The target was a ubiquitin-like domain-containing protein from Agaricomycetes fungi, and the sequence used may represent one domain of it. Its binding site comprised an exposed β-strand edge, a neighbouring lysine- and arginine-bearing helix, and the loops around them.

Target sequence: MGVGEEGEDIKPKLNVNIEYEGQICTMKLKSVTPFAKVFQAAEKRFNKEPGTLKFLFEGQRLRAEMTPAEVAMEDGDTIDAHLEQLGGAHCGQSMAST

Starting minibinder, 85 residues: SEFRLELVNGKASKRFVREQIREAERIRRRGEAERYHEIIERMQKNGVRPDMIFDLEEGDEPSDEEVLNMLLVAMEIALRRLRNQ

Backbone model:
Amino acid sequence: MGVGEEGEDIKPKLNVNIEYEGQICTMKLKSVTPFAKVFQAAEKRFNKEPGTLKFLFEGQRLRAEMTPAEVAMEDGDTIDAHLEQLGGAHCGQSMAST
Amino acid sequence: SEFRLELVNGKASKRFVREQIREAERIRRRGEAERYHEIIERMQKNGVRPDMIFDLEEGDEPSDEEVLNMLLVAMEIALRRLRNQ
């Protein structure tokens, strides 16, 4: 009789809300899944070019390689998405040159 | 991939929902599925919020065409509910 691998992999998916300018969508992911997928899906859902949004959780800017576990994210938590601030320290900057 | 869309706040009129269905069908027929964003924005401005859920563990995010198709289904369901009021 094999000993079961009970208790392994008991990790419910998180429902993470992403809010941008009153729009909201929900992403289901494991707590160890990098935010890269979340960012990509959110930018597409909100009709934004890749890299144009920044994502904040409890005042912390999230990076693509971070995970929900690393920031102690819980089921039902919300990420606030904002346009990336450009040219704040420059006049006439990168977006204008393209 | 798993994608669910449900309309919240049933304040939209039957006429409004029917018009969005027609527009979505037109967009689909023209191969312009990415324009589903315009329909969602219009719905939000009319007090209807799509409740969109993406399961990122069940494969890739849905394509624009998949989202448009699911939006069509959700709008048809919403229209039937409005007709039964």

Every statement about binding came from a prediction, and all structures were likewise computed rather than measured. In the starting complex, the binder's second strand paired with the target strand at T26 and K28, while the loop after it and the binder's second helix reached the target helix. Each mutant was made from and compared with the template, meaning the best design up to that point. Edited positions always refer to the binder.

## Mutant 1: positions 55 and 63

The edits were D to H at position 55 and S to Q at position 63. Binder D55, in the pairing strand, lay against target K13 and K28 and formed a salt bridge with K13; loop residue S63 had no lasting target contact. Together the edits rendered the binder less sticky toward the target in the prediction, and the template was kept.

H55 touched only target K28, Q63 stayed free, and binder L56 lost its backbone hydrogen bond to target K37. Removing a negative charge beside lysines may have been unfavourable, although neither edit was tested alone.

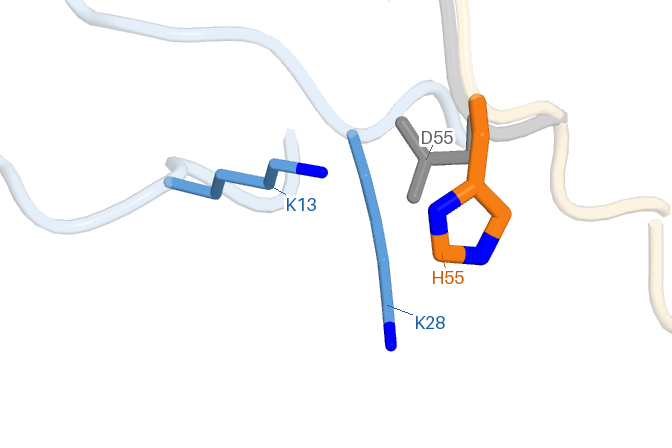
D to H at position 55 is shown with target K13 and K28, with the old side chain in gray, the new one in orange and target residues in blue. Here and below, any dashes link polar atoms that lie close in one sampled model; the discussion ignores those that don't recur across predictions.

## Mutant 2: positions 52 and 63

M to Q at position 52 was combined with S to Q at position 63. Binder M52 shared a backbone hydrogen bond with target T26 and rested against target R45, whereas S63 made no persistent contact. Following these edits, the target was predicted to be bound far worse than by the template, and both were dropped.

The complex could not be modelled reliably, so the new contacts were unknown. Polar glutamine may be a poor substitute for methionine against the aliphatic stem of an arginine, but a contribution from Q63 could not be excluded.

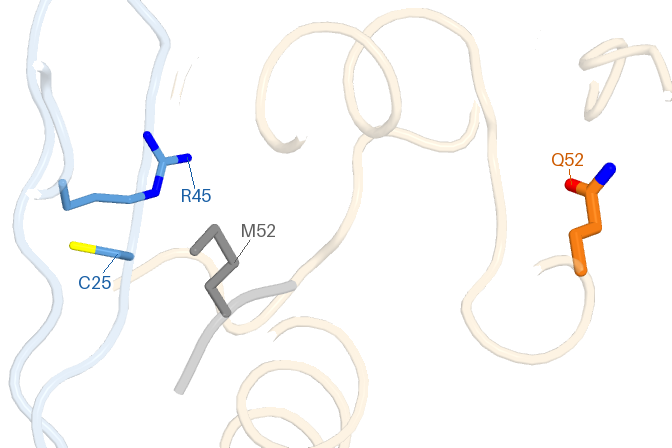
M to Q at position 52 is shown with target C25 and R45, with the mutant laid onto the template's pose.

## Mutant 3: position 57

The edit was E to I at position 57, in the loop after the pairing strand. Binder E57 contacted target K13, L29, K30 and T33, hydrogen bonding to T33 and the K30 backbone. The edit left the binder neither appreciably more nor less potent in predicted binding, and it was not adopted.

I57 lost those hydrogen bonds but lay against target K13, K28, L29 and K30 and paired with the K28 backbone. Binder F54 gained contact with target C25 and A41, and the binder P62 backbone bonded to target K44, while binder D55 lost its salt bridge. Gains and losses plausibly cancelled, suggesting that the salt bridge itself was not indispensable.

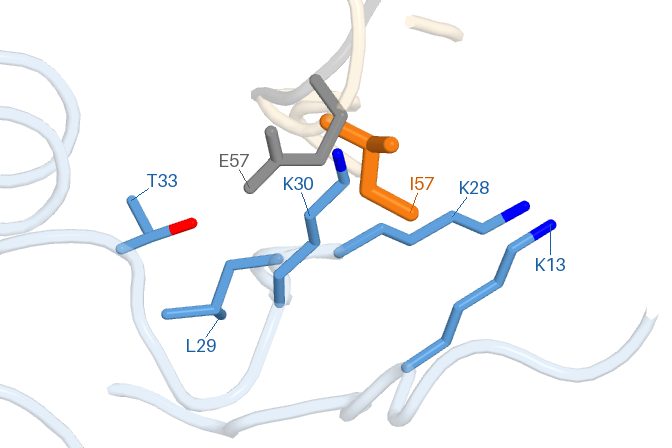
E to I at position 57 is shown with target K13, K28, L29, K30 and T33.

## Mutant 4: position 77

I to K at position 77 altered a residue of the binder's third helix that had no regular contact with the target. Binding was expected to hold roughly level, and the template stayed.

K77 also remained out of contact, which probably explained the indifference. Elsewhere, binder D51 met target I24, and binder I53 parted from target K28.

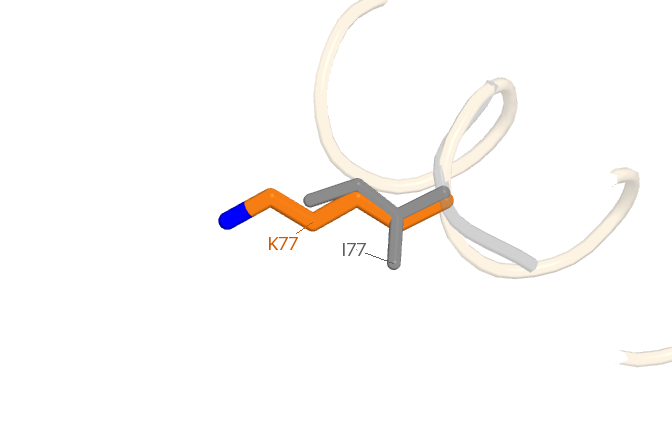
I to K at position 77 is shown with the old binder laid onto the new pose and no target residue close enough to draw.

## Mutant 5: position 51

The edit was D to H at position 51. Although binder D51 belonged to the pairing strand, it did not consistently touch the target. The edit rendered the modelled binder stickier toward the target, and this mutant became the template.

H51 lay across target I24, C25 and T26 and hydrogen bonded to T26. Binder F54 also reached target A41, and the binder P62 backbone bonded to target R45. The imidazole ring probably suited this partly nonpolar strand surface because it offered both a flat face and a hydrogen-bonding group, without the cost of desolvating a carboxylate.

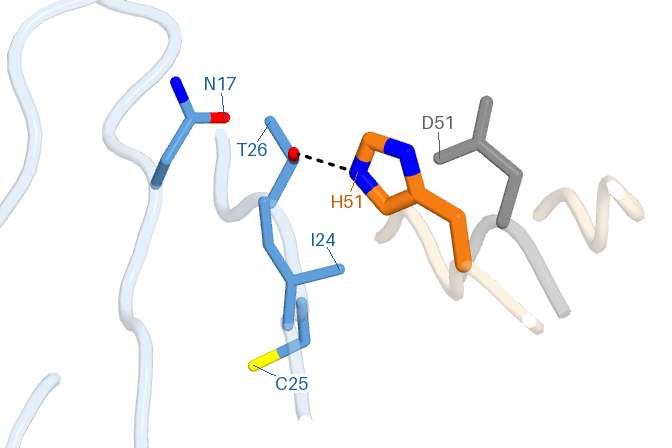
D to H at position 51 is shown with target N17, I24, C25 and T26.

## Mutant 6: position 56

L to F at position 56 changed the loop residue immediately after the strand. Binder L56 sat between the target's strand and helix, among M27, L29, K37 and V38, with its backbone hydrogen bonded to K28 and K37. Following the edit, the target was predicted to be bound worse than by the template, so leucine was retained.

F56 kept the pairing with target K28 and reached A41, but lost L29 and the hydrogen bond to K37. Binder F54 meanwhile lost contact with target A41. The larger, rigid ring apparently fitted this hydrophobic recess less well than branched leucine.

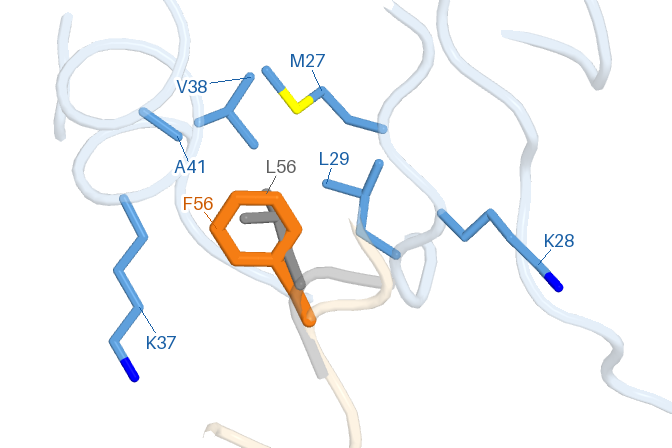
L to F at position 56 is shown with target M27, K28, L29, K37, V38 and A41.

## Mutant 7: position 56

L to Q at position 56 replaced the same leucine, nestled among target M27, L29, K37 and V38. This rendered the binder far less potent in computed binding, and the template was unchanged.

Q56 preserved only the backbone pairing with target K28. Since glutamine is close to leucine in size, the loss most likely reflected a polar amide's inability to replace hydrophobic packing.

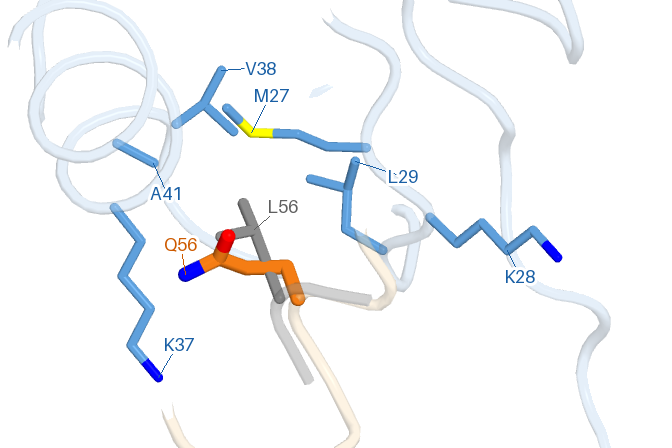
L to Q at position 56 is shown with target M27, K28, L29, K37, V38 and A41.

## Mutant 8: position 67

The edit was V to I at position 67, where the binder's third helix grazed target R45. Binding was expected to remain about the same, and the edit was not carried forward.

I67 was equally marginal against target R45, and the backbone of binder P62 lost its hydrogen bond to that arginine. The added carbon seemingly found little to cover at the interface rim.

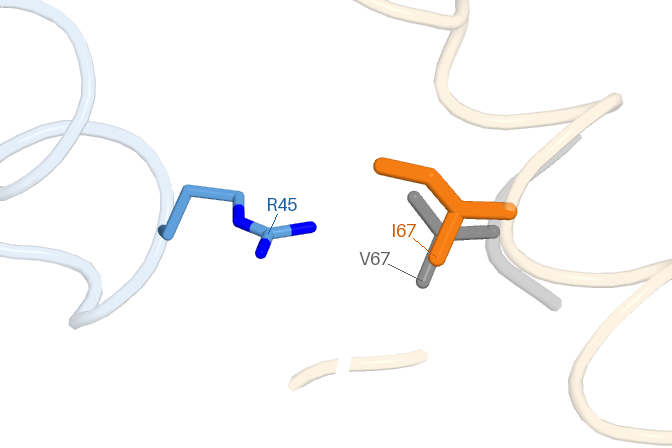
V to I at position 67 is shown with target R45.

## Mutant 9: positions 52 and 54

M to S at position 52 accompanied F to L at position 54. Both original residues paired with the target strand and leaned on target R45, and binder F54 also contacted target M27 and A41. The pair rendered the binder far less sticky toward the target in the prediction and was discarded.

No dependable binding geometry emerged. Shrinking both side chains may have removed the nonpolar bulk bridging the target's strand and helix, though their separate effects were unresolved.

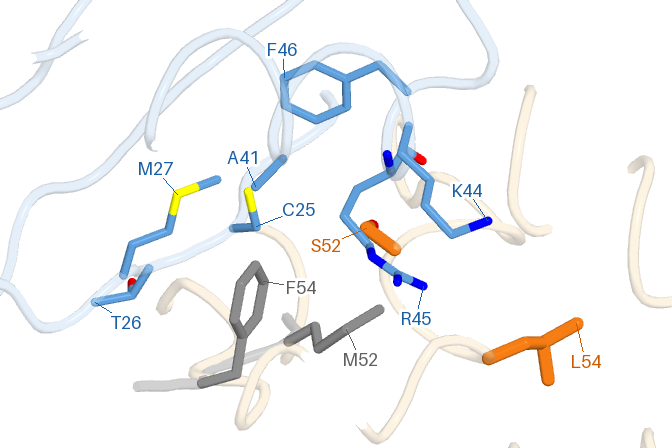
F to L at position 54 and M to S at position 52 are shown with target C25, T26, M27, A41, K44, R45 and F46, with the mutant laid onto the template's pose.

## Mutant 10: positions 37 and 64

The edits were H to D at position 37 and D to W at position 64. Binder H37, in the second helix, contacted target R45 and N47 and hydrogen bonded to the R45 backbone; binder D64, in the third, formed a salt bridge with target K44. Following these edits, the target was predicted to be bound less well than by the template, which was kept.

D37 made only a hydrogen bond to target N47, and W64 merely brushed target K44 and N47. Binder Y36 took over bonding to the target R45 backbone, while binder Q44 lost its packing against target Q23. Losing the histidine's packing, the charge pair or both could have accounted for the decline.

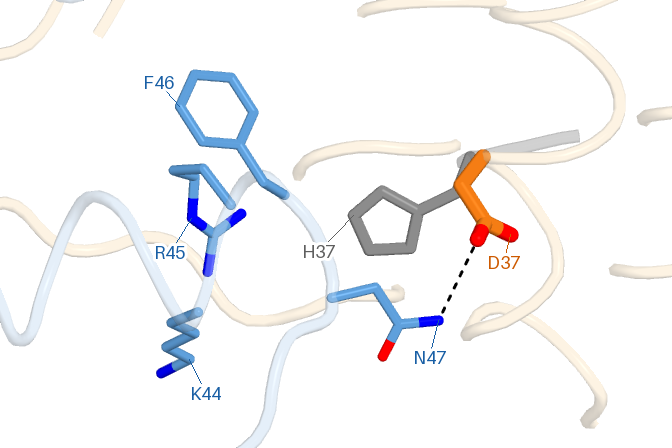
H to D at position 37 is shown with target K44, R45, F46 and N47.

## Mutant 11: positions 44 and 61

Q to V at position 44 was paired with E to G at position 61. Binder Q44, in the second helix, touched target Q23 and hydrogen bonded to the target G22 backbone; loop residue E61 only skimmed target A41 and R45. The edits rendered the binder far less potent in predicted binding, and the template stood.

The binder could not be placed with confidence. The modest contacts of the original residues did not explain so large a loss, and neither edit could be blamed individually.

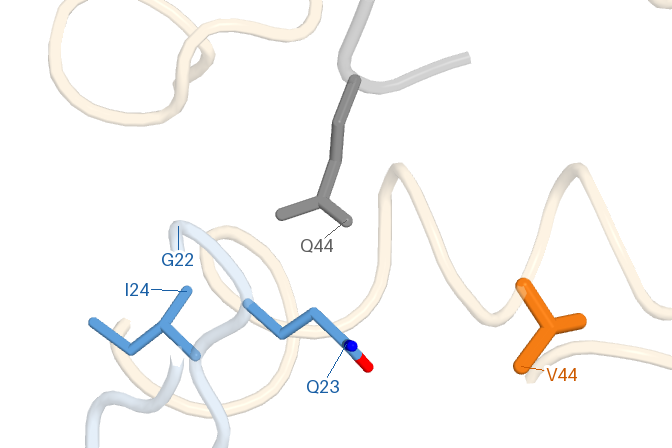
Q to V at position 44 is shown with target G22, Q23 and I24, with the mutant laid onto the template's pose.

## Mutant 12: positions 40 and 53

The edits were I to T at position 40 and I to S at position 53. Binder I40, in the second helix, scarcely reached target Q23, and strand residue I53 rested on target T26. For this pair, binding was expected to rise, and both edits entered the template.

T40 hydrogen bonded to target Q23, while S53 maintained contact with target T26. Binder P50 gained backbone pairing with target I24, and contact with target C25 passed from binder H51 to F54. Smaller polar side chains may have matched these polar neighbours and let the strands pair further, but neither edit was isolated.

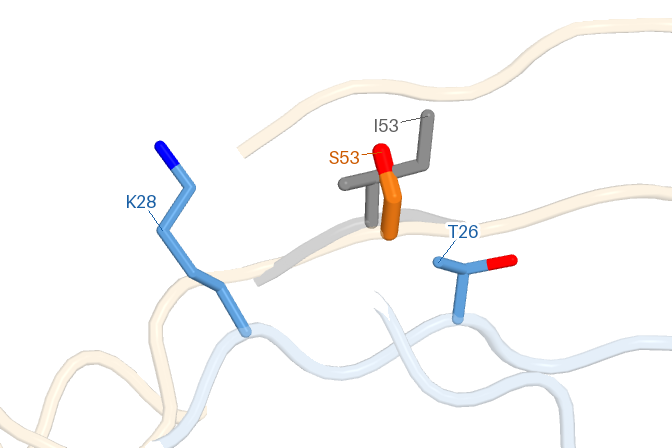
I to S at position 53 is shown with target T26 and K28.

## Mutant 13: positions 55 and 56

D to P at position 55 was combined with L to Y at position 56. Binder D55 formed a salt bridge with target K13 and touched K28, while binder L56 occupied the recess lined by target M27, L29, K37 and V38. The edits rendered the modelled binder far less sticky toward the target and were rejected.

P55 made only glancing contact with target K28. Y56 kept its backbone pairing but lost target L29 and V38, although binder M52 gained target C25. Tyrosine probably fitted poorly, as phenylalanine had, and proline may have added to the cost by removing the charge and constraining the strand.

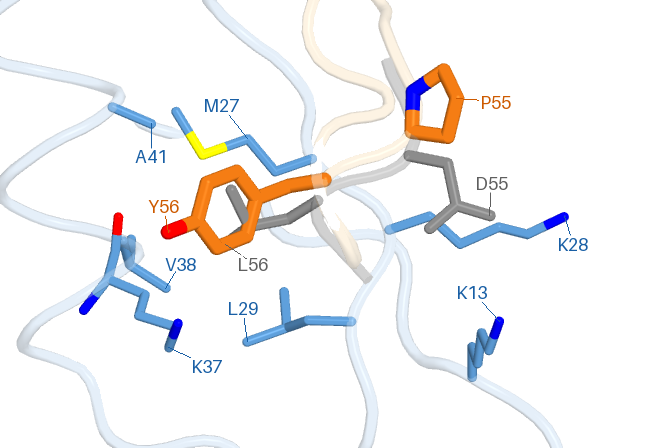
L to Y at position 56 and D to P at position 55 are shown with target K13, M27, K28, L29, K37, V38 and A41.

## Mutant 14: position 61

E to G at position 61 was made alone. In this template, binder E61 lightly touched target A41 and K44. Following the edit, the target was predicted to be bound better than by the template, which this mutant replaced.

G61 itself hardly met target R45. The new contacts lay elsewhere, between binder Q44 and target E21 and G22, and between binder R49 and target G22. A more flexible loop may have let the binder settle differently, although mutant 11 suggested that any benefit depended on the surrounding sequence.

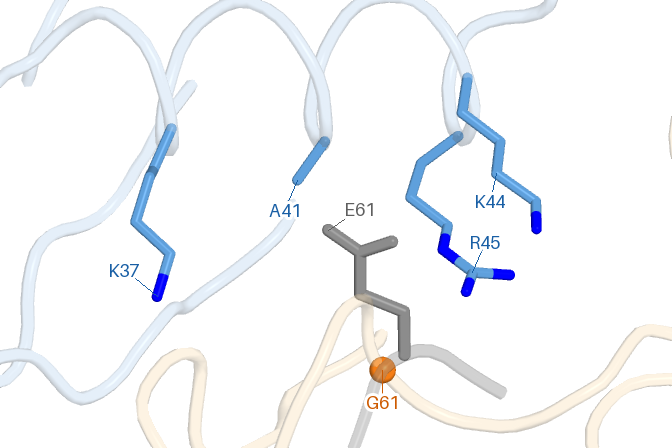
E to G at position 61 is shown with target K37, A41, K44 and R45.

## Mutant 15: position 50

The edit was P to N at position 50, early in the pairing strand. Binder P50 lay against target Q23 and shared a backbone hydrogen bond with target I24. The edit left predicted binding potency about the same, and proline was retained.

N50 had only faint contact with target Q23 and I24, and the recently gained packing of binder Q44 and R49 disappeared. These losses did not explain the level outcome.

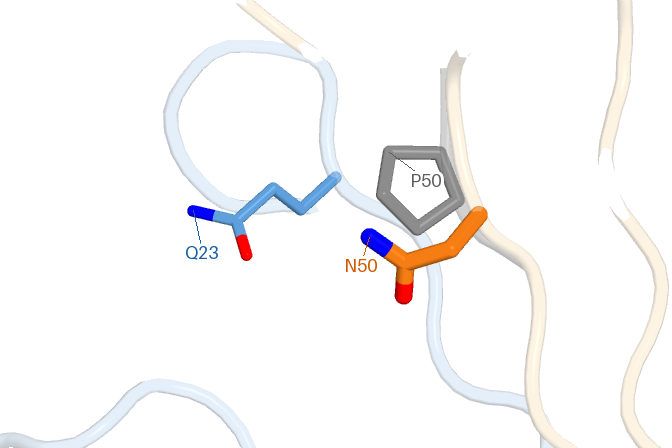
P to N at position 50 is shown with target Q23.

## Mutant 16: position 44

Q to V at position 44 was made alone. Binder Q44 now contacted target E21, G22 and Q23 and hydrogen bonded to the E21 backbone. For this edit, binding was expected to rise, and the mutant became the template.

V44 touched only target G22, so added contacts did not account for the gain; a compact nonpolar group may simply have sat well against the glycine turn. The binder now carried both edits of mutant 11, differing from it only by T40 and S53. The opposite outcomes pointed to dependence on that background, or to uncertainty in the earlier prediction.

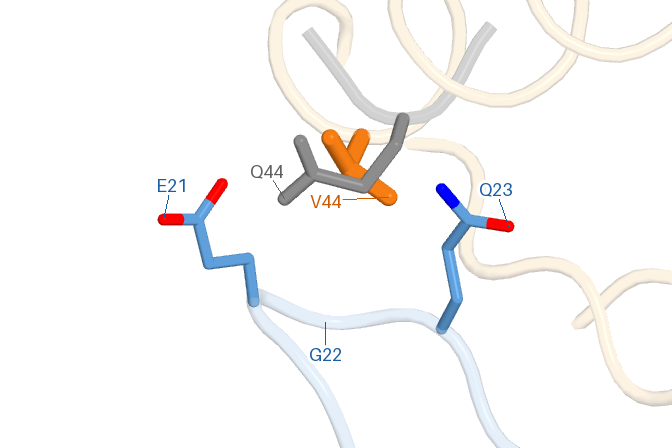
Q to V at position 44 is shown with target E21, G22 and Q23.

## Mutant 17: positions 50 and 61

The edits were P to V at position 50 and G to L at position 61. Binder P50 contacted target Q23 and paired with target I24, while binder G61 grazed target R45. Together the edits rendered the binder less sticky toward the target in the prediction, and neither was kept.

V50 paired with the backbones of target G22 and I24 but no longer rested on Q23. L61 and binder F54 reached target A41, binder M52 met target C25, and binder D64 formed a salt bridge with target K44. These added contacts did not explain the decline, which may instead have reflected altered backbone preferences on replacing proline and glycine.

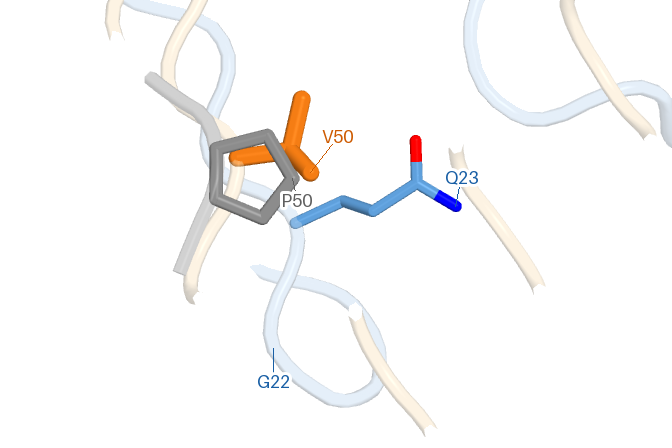
P to V at position 50 is shown with target G22 and Q23.

## The resulting design

Mutant 16 was the best design overall, with predicted binding far better than that of the start and a confidently modelled interface. It carried I to T at position 40, Q to V at position 44, D to H at position 51, I to S at position 53 and E to G at position 61.

Final sequence: SEFRLELVNGKASKRFVREQIREAERIRRRGEAERYHEITERMVKNGVRPHMSFDLEEGDGPSDEEVLNMLLVAMEIALRRLRNQ

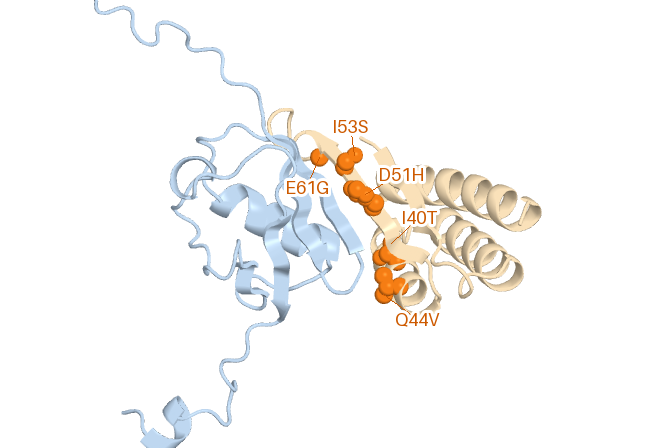
The whole final complex is shown with the target in pale blue, the binder in pale orange and the side chains that differ from the start as orange spheres.

## What the target wanted

The predictions favoured a binder whose backbone, from position 50 to 56, paired with target I24, T26 and K28, supported by well-fitted hydrophobic side chains. The clearest preference was for leucine at binder position 56, among target M27, L29, K37 and V38. Binder M52 and F54 supplied nonpolar bulk against target R45, with F54 also covering target C25 and M27, although both were changed only alongside other edits.

Around this core, the predictions favoured histidine at binder position 51 over target I24 and T26, and small polar residues at positions 40 and 53, tested as a pair. With those present, glycine at 61 and valine at 44 were preferred. Combined edits also gave tentative support for keeping binder D55 near target K13, binder H37 near target N47 and binder D64 near target K44. Single edits at binder positions 50, 57, 67 and 77 made little difference.

The changes to avoid, by these predictions, were aromatic or polar residues at position 56 and combinations that stripped hydrophobic bulk from positions 52 and 54. Extra contacts alone did not ensure better predicted binding, and an edit's value on one template did not necessarily transfer to another.